A nanobody against a bacterial BsuPI domain protein

The surface covered by this nanobody consists mostly of beta strands, where hydrophobic and aromatic side chains lie among charged ones, together with a few loop residues. It belongs to an intracellular proteinase inhibitor BsuPI domain-containing protein from bacteria.

Target sequence: MLTGYLFSQEGRPFEITVTPRYVDEKRIVVNVQLTNLTNKPLDYLEGFLLERSSSRKLLDEKRVVLTAGYEPSLETGFASTKSMSYEVSKGKPNTYEFVISKLKFFGESKIFTWHPKAGYIRIE

Starting nanobody: EVQLVESGGGLVQPGGSLTLSCAASGFIDRGYVLAWYRQAPGKKRELVAGIFYDGATFYADSVKGRFTISRDNAKNSVYLQMNSLRAEDTAVYYCAAERRSVTSSSSDYDYWGQGTLVTVSS

A model of the two together, with the target as the first chain:
């Protein structure tokens, strides 16, 4: 029983949701929410929010800091949310995605990027 | 739309070296990781090496110290330098541009090359 349950607990270290919401006919607000599912508090996490056309052309990229160094660490199980404003596409809807670029765990000096298959890759 | 074309595969003796190249026909932005995979007959496709837009690299344990991935953003290309080749490196090698976002469950926007065969044999 315990062994089978432990496999399910080794899931993804982050839960990320990107939710575009129309404010009016011309404006969209995109919420990026990250939940820390690791066993360590996050001191710092940033990434990029990418806006793409329906043909996958990159239209915009914005740096988003979800946990800043001057803020309390993002504890296990807690989430951080940031919002960014965009204009409504004239044609088919644009899409939005978030990619992690840098993170640092509480009490550690190393800076990582993250890849779902390779895990944490030290960059500083 | 991005197309990836691998080249540089061939027959090489154990201990030899080979450089694989992958040319992309479209811009690869920071939403993607460029990677090399390989698939030997009867085996699952496995990750070999990857490189981020910003230059960070990672490698499968089986190739660390022997293989080096690099990219040339001006030529929109990625390379795999393979040294100290062994029989178990024999496989079809694939170039890929994989989305690094975790907010999409679909692989419809991952791009894959058609593969280049590397045979390591006496």
């Amino acid at each position: 029983m315990l062994t089978g349950y432990l496999f399910s607990q080794e899931g993804r270290p982050f839960e990320i949701t990107v939710t575009p919401r129309y404010v009016d006919e011309k404006r969209i607000v995109v919420n990026v929410q990250l939940t820390n599912l690791t066993n360590k508090p996050l001191d710092y996490l940033e990434g990029f929010l990418l806006e793409r056309s329906s043909s996958r052309k990159l239209l915009d990229e914005k740096r988003v800091v979800l946990t800043a160094g001057y803020e309390p660490s993002l504890e296990t199980g807690f989430a951080s949310t940031k919002s960014m404003s965009y204009e409504v596409s004239k044609g088919k809807p644009n899409t939005y995605e978030f990619v992690i670029s840098k993170l640092k765990f509480f009490g550690e000096s190393k800076i990582f990027t993250w890849h779902p298959k390779a895990g944490y890759i030290r960059i500083e | 739309e991005v197309q990836l074309v691998e080249s540089g595969g061939g027959l090489v003796q154990p201990g030899g070296s080979l450089t694989l190249s992958c040319a992309a026909s479209g811009f690869i932005d920071r939403g993607y990781v460029l990677a090399w995979y390989r698939q030997a007959p009867g085996k699952k496709r496995e990750l070999v090496a990857g490189i981020f837009y910003d230059g960070a690299t990672f490698y499968a344990d089986s190739v660390k110290g022997r293989f080096t991935i690099s990219r040339d953003n001006a030529k929109n290309s990625v390379y795999l330098q393979m040294n100290s080749l062994r029989a178990e490196d024999t496989a079809v090698y694939y170039c890929a541009a994989e989305r690094r976002s975790v907010t999409s469950s679909s692989s419809d926007y991952d791009y894959w090359g058609q593969g280049t065969l590397v045979t390591v044999s006496s």

The structures were computed rather than measured, so every effect on binding should be read as a prediction. At each step a script mutated the running best, initially the starting nanobody. Numbering is sequential along each chain, and residues are the binder's unless assigned to the target.

Step 1 put tryptophan in place of Tyr32, asparagine in place of Phe58 and lysine in place of Thr103. Next to the running best, this variant was predicted to bind worse. In CDR1, Trp32 lost tyrosine's hydrogen bond to target Arg56. In CDR2, Phe58 had covered target His115, Ala118 and Ile121, whereas the smaller asparagine reached only the isoleucine. In CDR3, Lys103 gave up threonine's contacts with target Ile16 and Val18, a hydrophobic patch probably unsuited to a charge.

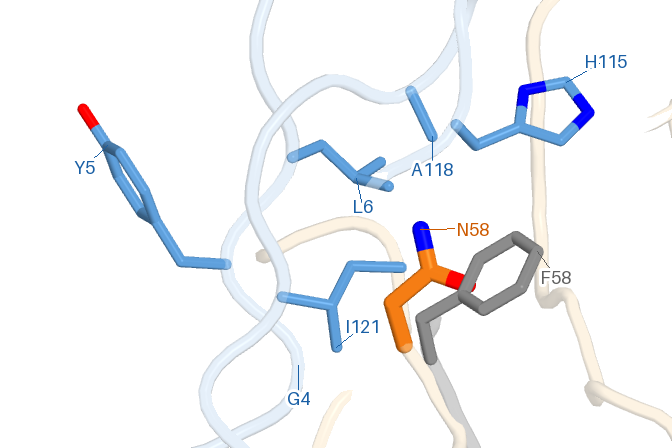
Asparagine in place of Phe58 near target His115, Ala118 and Ile121, with the old side chain gray, the new one orange and target residues blue. The close-ups each come from a single predicted structure, whose polar contacts are dashed; the description keeps to bonds found in a majority of the models.

Step 2 tried glutamine in place of Phe58 and tyrosine in place of Arg100. The variant probably bound far less strongly, according to the modeling, which could not place it reliably. Arg100, in CDR3, had hydrogen-bonded to target Thr113 and the backbone of target Ile100. Removing it along with the Phe58 ring may have loosened two loops at once.

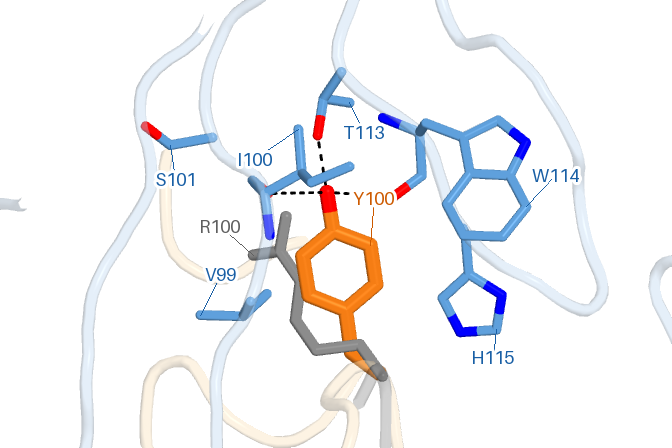
Tyrosine in place of Arg100, near target Val99, Ile100 and Thr113.

Step 3 introduced histidine in place of Val33 and leucine in place of both Phe58 and Ser101. The computed expectation was that these mutations greatly weakened binding. No dependable arrangement emerged, but Val33 and Phe58 had both rested against target His115, so reshaping them may have spoiled that fit.

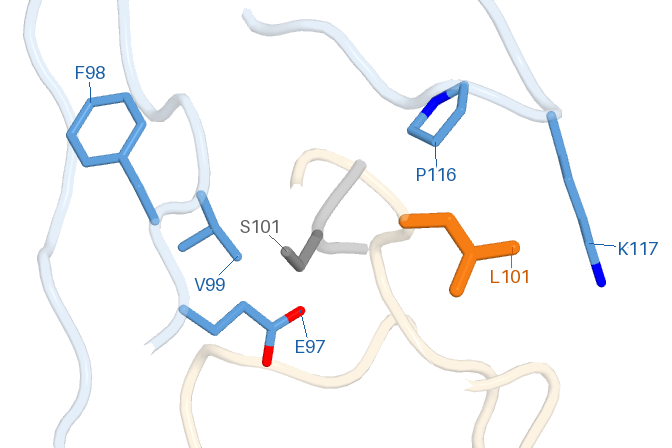
Leucine in place of Ser101, near target Glu97 and Phe98.

Step 4 placed threonine in place of Tyr32 and isoleucine in place of Thr103. Predicted affinity declined steeply from the running best. Threonine was probably too short to reach target Arg56 as tyrosine had, although the complex was too uncertain to show this.

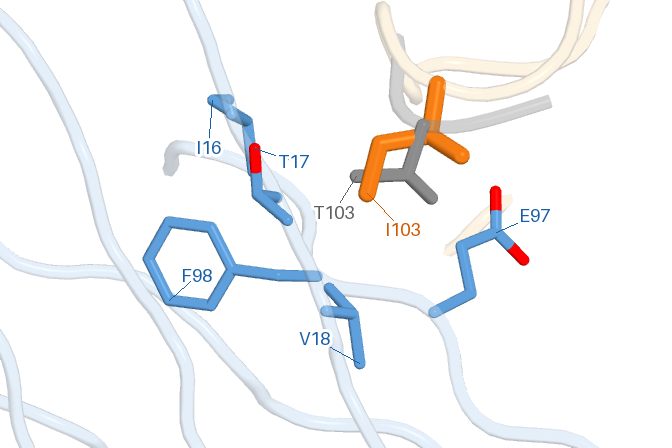
Isoleucine in place of Thr103, near target Ile16 and Val18.

Step 5 used tyrosine in place of Phe58 and tryptophan in place of Arg100. Its modeled affinity, set against the running best, came out behind. Trp100 spread over target Val99, Trp114, His115 and Pro116 but lacked arginine's hydrogen bonds, and Tyr58 lost contact with target His115. Hydrogen bonds from Tyr32 to target Arg56 and from framework Tyr37 to target Lys117 also disappeared, suggesting that the added bulk shifted the binder.

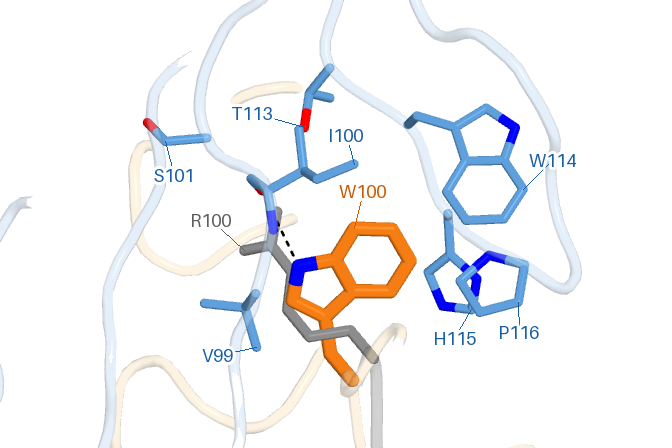
Tryptophan in place of Arg100, near target Val99, Trp114, His115 and Pro116.

Step 6 brought glutamate in place of Asp29, asparagine in place of Arg100 and arginine in place of Ser101. With these mutations, the complex was expected to be far less stable. Its geometry remained unresolved. Lengthening Asp29, in CDR1, may have strained its salt bridge to target Arg52, or the CDR3 mutations may have disturbed the fit along the target strand around Phe98.

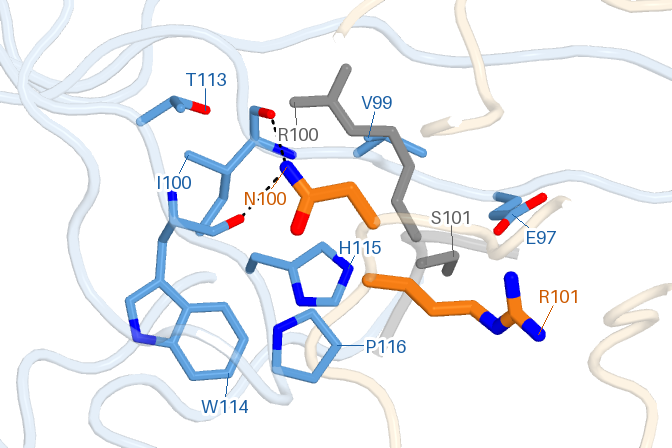
Asparagine in place of Arg100 and arginine in place of Ser101, near target Glu97, Val99 and Thr113.

Step 7 put asparagine in place of Asp29, serine in place of Ala56 and arginine in place of Glu98. Compared with the running best, still the starting nanobody, it was predicted to bind far worse, and it found no convincing position. Ala56 had only grazed the target, but Asp29 and Glu98 had formed salt bridges with target Arg52 and Lys117, respectively. Neutralizing one charge and reversing the other plausibly removed that attraction.

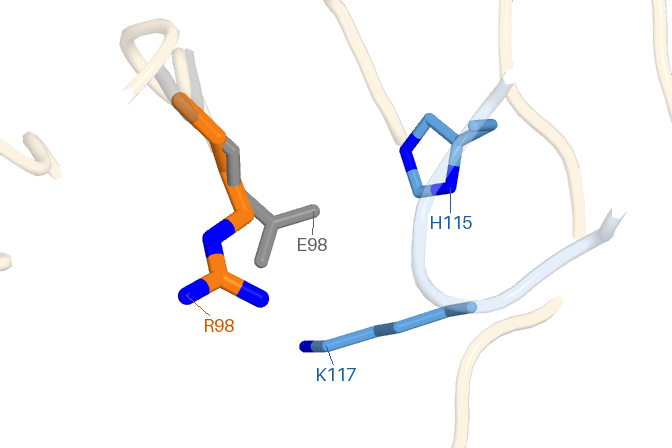
Arginine in place of Glu98 near target His115 and Lys117, with the variant laid onto the earlier design's pose.

Step 8 tried serine in place of Arg99 and aspartate in place of Ser101. This variant probably bound more strongly, by the prediction, and became the running best. Ser99 gave up a salt bridge to target Glu97 but removed a positive charge from beside target Arg56. Asp101 kept the hydrogen bond to the backbone of target Phe98, while Val102 gained packing and a backbone-to-backbone hydrogen bond with that same residue. These gains apparently outweighed placing Asp101 near the negative target Glu97.

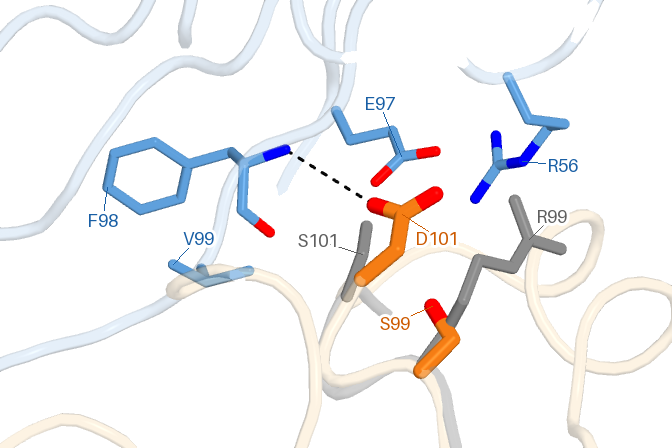
Serine in place of Arg99 and aspartate in place of Ser101, near target Arg56, Glu97 and Phe98.

Step 9 introduced phenylalanine in place of Arg100, lysine in place of Val102 and tryptophan in place of Ser107. The modeling suggested that this weakened binding. Val102 had nestled against target Ile16, Phe98 and Ile100, and lysine kept neither this hydrophobic packing nor the backbone bond. Phe100 still touched target Val99 but lost arginine's hydrogen bonds, and Trp107 merely brushed target Lys117.

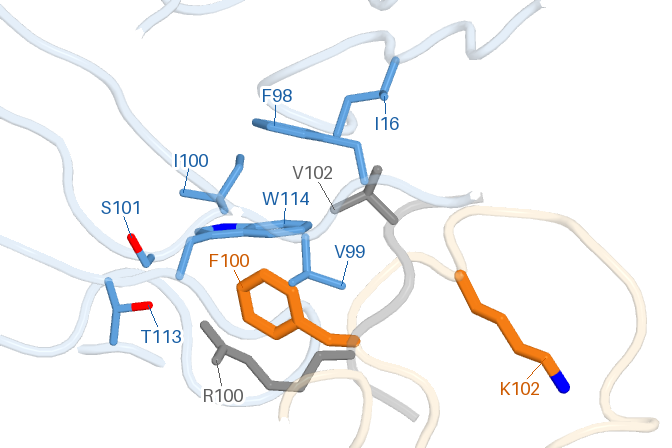
Phenylalanine in place of Arg100 and lysine in place of Val102, near target Ile16, Phe98 and Val99.

Step 10 used asparagine in place of Ser99 and isoleucine in place of both Arg100 and Ser104. Predicted affinity improved over the running best, and all three were carried forward. The binder's Ile100 lay against target Val99 and Pro116, while Phe52 gained contact with target Trp114 and Glu98 a hydrogen bond to target His115. A compact hydrophobic residue may have let its neighbors settle, offsetting arginine's lost hydrogen bonds. Asn99 and Ile104 made only glancing contacts.

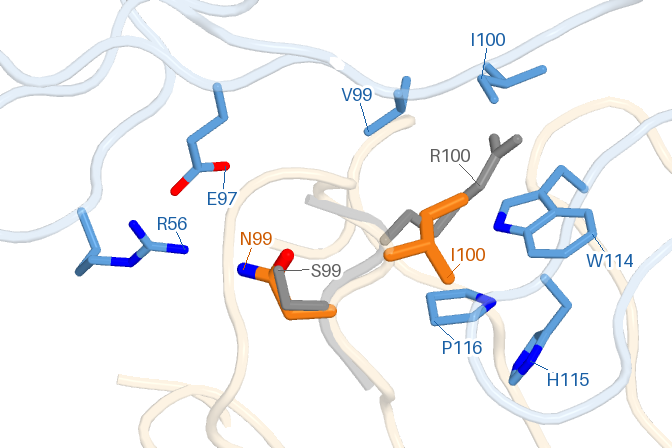
Isoleucine in place of Arg100 and asparagine in place of Ser99, near target Arg56, Val99 and Pro116.

Step 11 brought serine in place of Thr103, threonine in place of Ser107 and glycine in place of Asp108. Its computed affinity came out ahead, making it the running best. Ser103 still touched target Val18, and positions 107 and 108 had no lasting contact before or after. Ile104, however, now packed against target Thr17 and formed a backbone-to-backbone hydrogen bond with target Ile16. Perhaps a less constrained CDR3 lined up better with that strand.

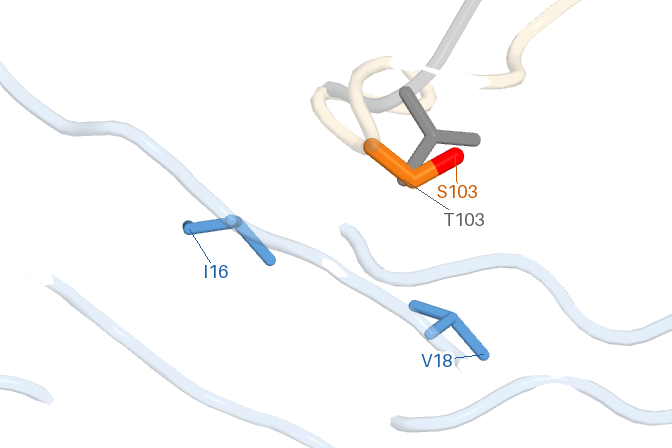
Serine in place of Thr103, near target Ile16 and Val18.

Step 12 put valine in place of Arg30 and isoleucine in place of both Thr57 and Ser103. The resulting complex was expected to be far less stable. Val30 still lay against target Phe48 but could not replace arginine's salt bridge to target Glu61. Ile103 covered target Ile16, Thr17 and Val18, yet Ile104 lost its hold on that strand, possibly crowded out. Position 57 stayed peripheral.

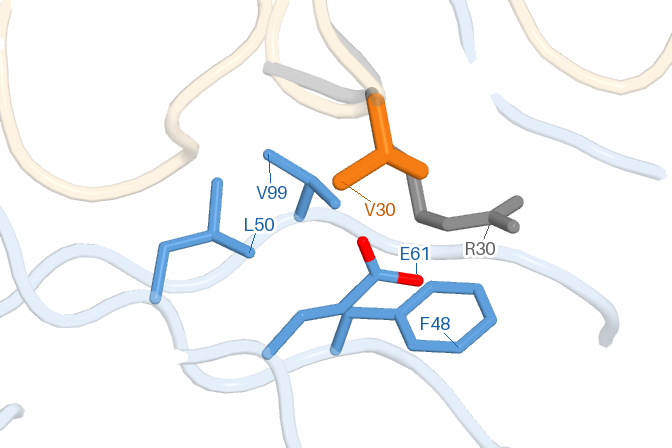
Valine in place of Arg30, near target Phe48, Leu50 and Glu61.

Step 13 tried glycine in place of Asp29, aspartate in place of Asn99 and tyrosine in place of Val102. Beside the running best, this variant was predicted to bind far worse. Tyr102 kept its backbone bond and reached additional target residues, Arg12, Phe14 and Trp114. However, Gly29 lost the salt bridge to target Arg52 and the contact with target Leu58, while Asp99 approached the like charge of target Glu97. The electrostatic costs may have exceeded any gain in packing.

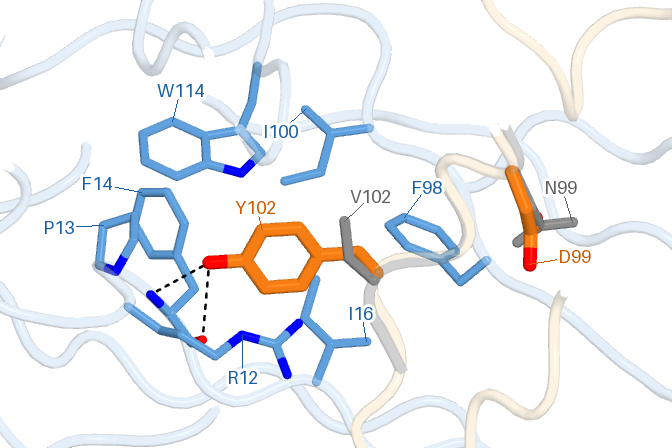
Tyrosine in place of Val102 and aspartate in place of Asn99, with target Arg12, Phe14, Phe98 and Trp114.

Step 14 introduced glutamate in place of Tyr32, tyrosine in place of Val33 and aspartate in place of Phe58. The prediction was that these greatly weakened binding, and no trustworthy placement was found. Aspartate probably suited the nonpolar target Ala118 and Ile121 poorly, and Tyr33 may have crowded target His115.

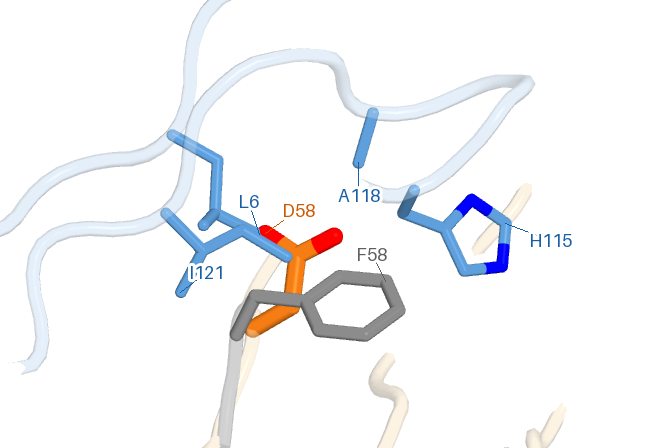
Aspartate in place of Phe58 near target His115, Ala118 and Ile121, with the variant laid onto the earlier design's pose.

Step 15 used histidine in place of Arg30 and tyrosine in place of Phe52. Predicted affinity fell sharply from the running best. His30 offered target Glu61 a hydrogen bond instead of a salt bridge. Tyr52 hydrogen-bonded to the backbone of target Trp114 but stopped packing against target Trp114, His115 and Ile121, perhaps because accommodating the hydroxyl moved the ring.

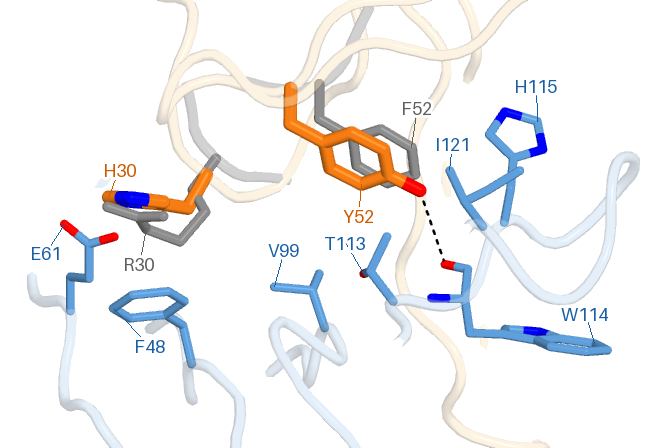
Tyrosine in place of Phe52 and histidine in place of Arg30, with target Phe48, Glu61, Trp114 and Ile121.

The best design overall came from step 11 and was predicted, with a confidently modeled interface, to bind far better than the start. Its mutations all lay in CDR3: Asn99, Ile100, Asp101, Ser103, Ile104, Thr107 and Gly108.

Final sequence: EVQLVESGGGLVQPGGSLTLSCAASGFIDRGYVLAWYRQAPGKKRELVAGIFYDGATFYADSVKGRFTISRDNAKNSVYLQMNSLRAEDTAVYYCAAENIDVSISSTGYDYWGQGTLVTVSS

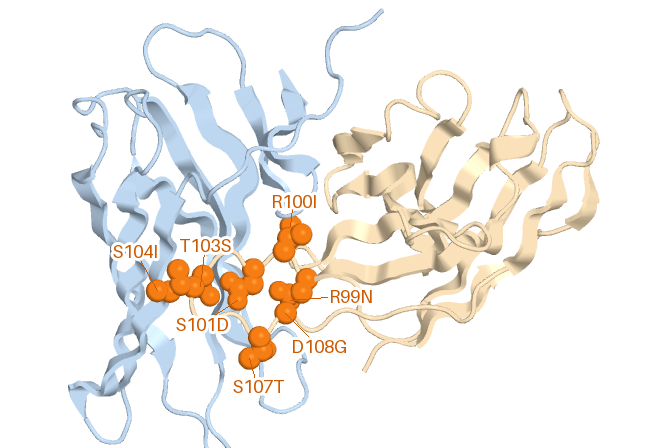
The final complex, with the target pale blue, the binder pale orange and side chains that differ from the start as orange spheres.

Because mutations always came in groups, each position's preferences remain inferences. The predictions favored complementary charges, with Asp29, Arg30 and Glu98 facing target Arg52, Glu61 and Lys117, supported by hydrogen bonds from Tyr32 and Tyr37. They also favored the nonpolar Val33, Phe52 and Phe58 around target His115. In CDR3 they favored a neutral residue at 99, compact hydrophobic residues at 100 and 102 and a small one at 103, with the backbones of 102 and 104 bonding to target strands. The changes to avoid, on these predictions, were breaking those three salt bridges, replacing either CDR2 phenylalanine, and introducing aromatic rings at 100, lysine at 102 or 103, or isoleucine at 103.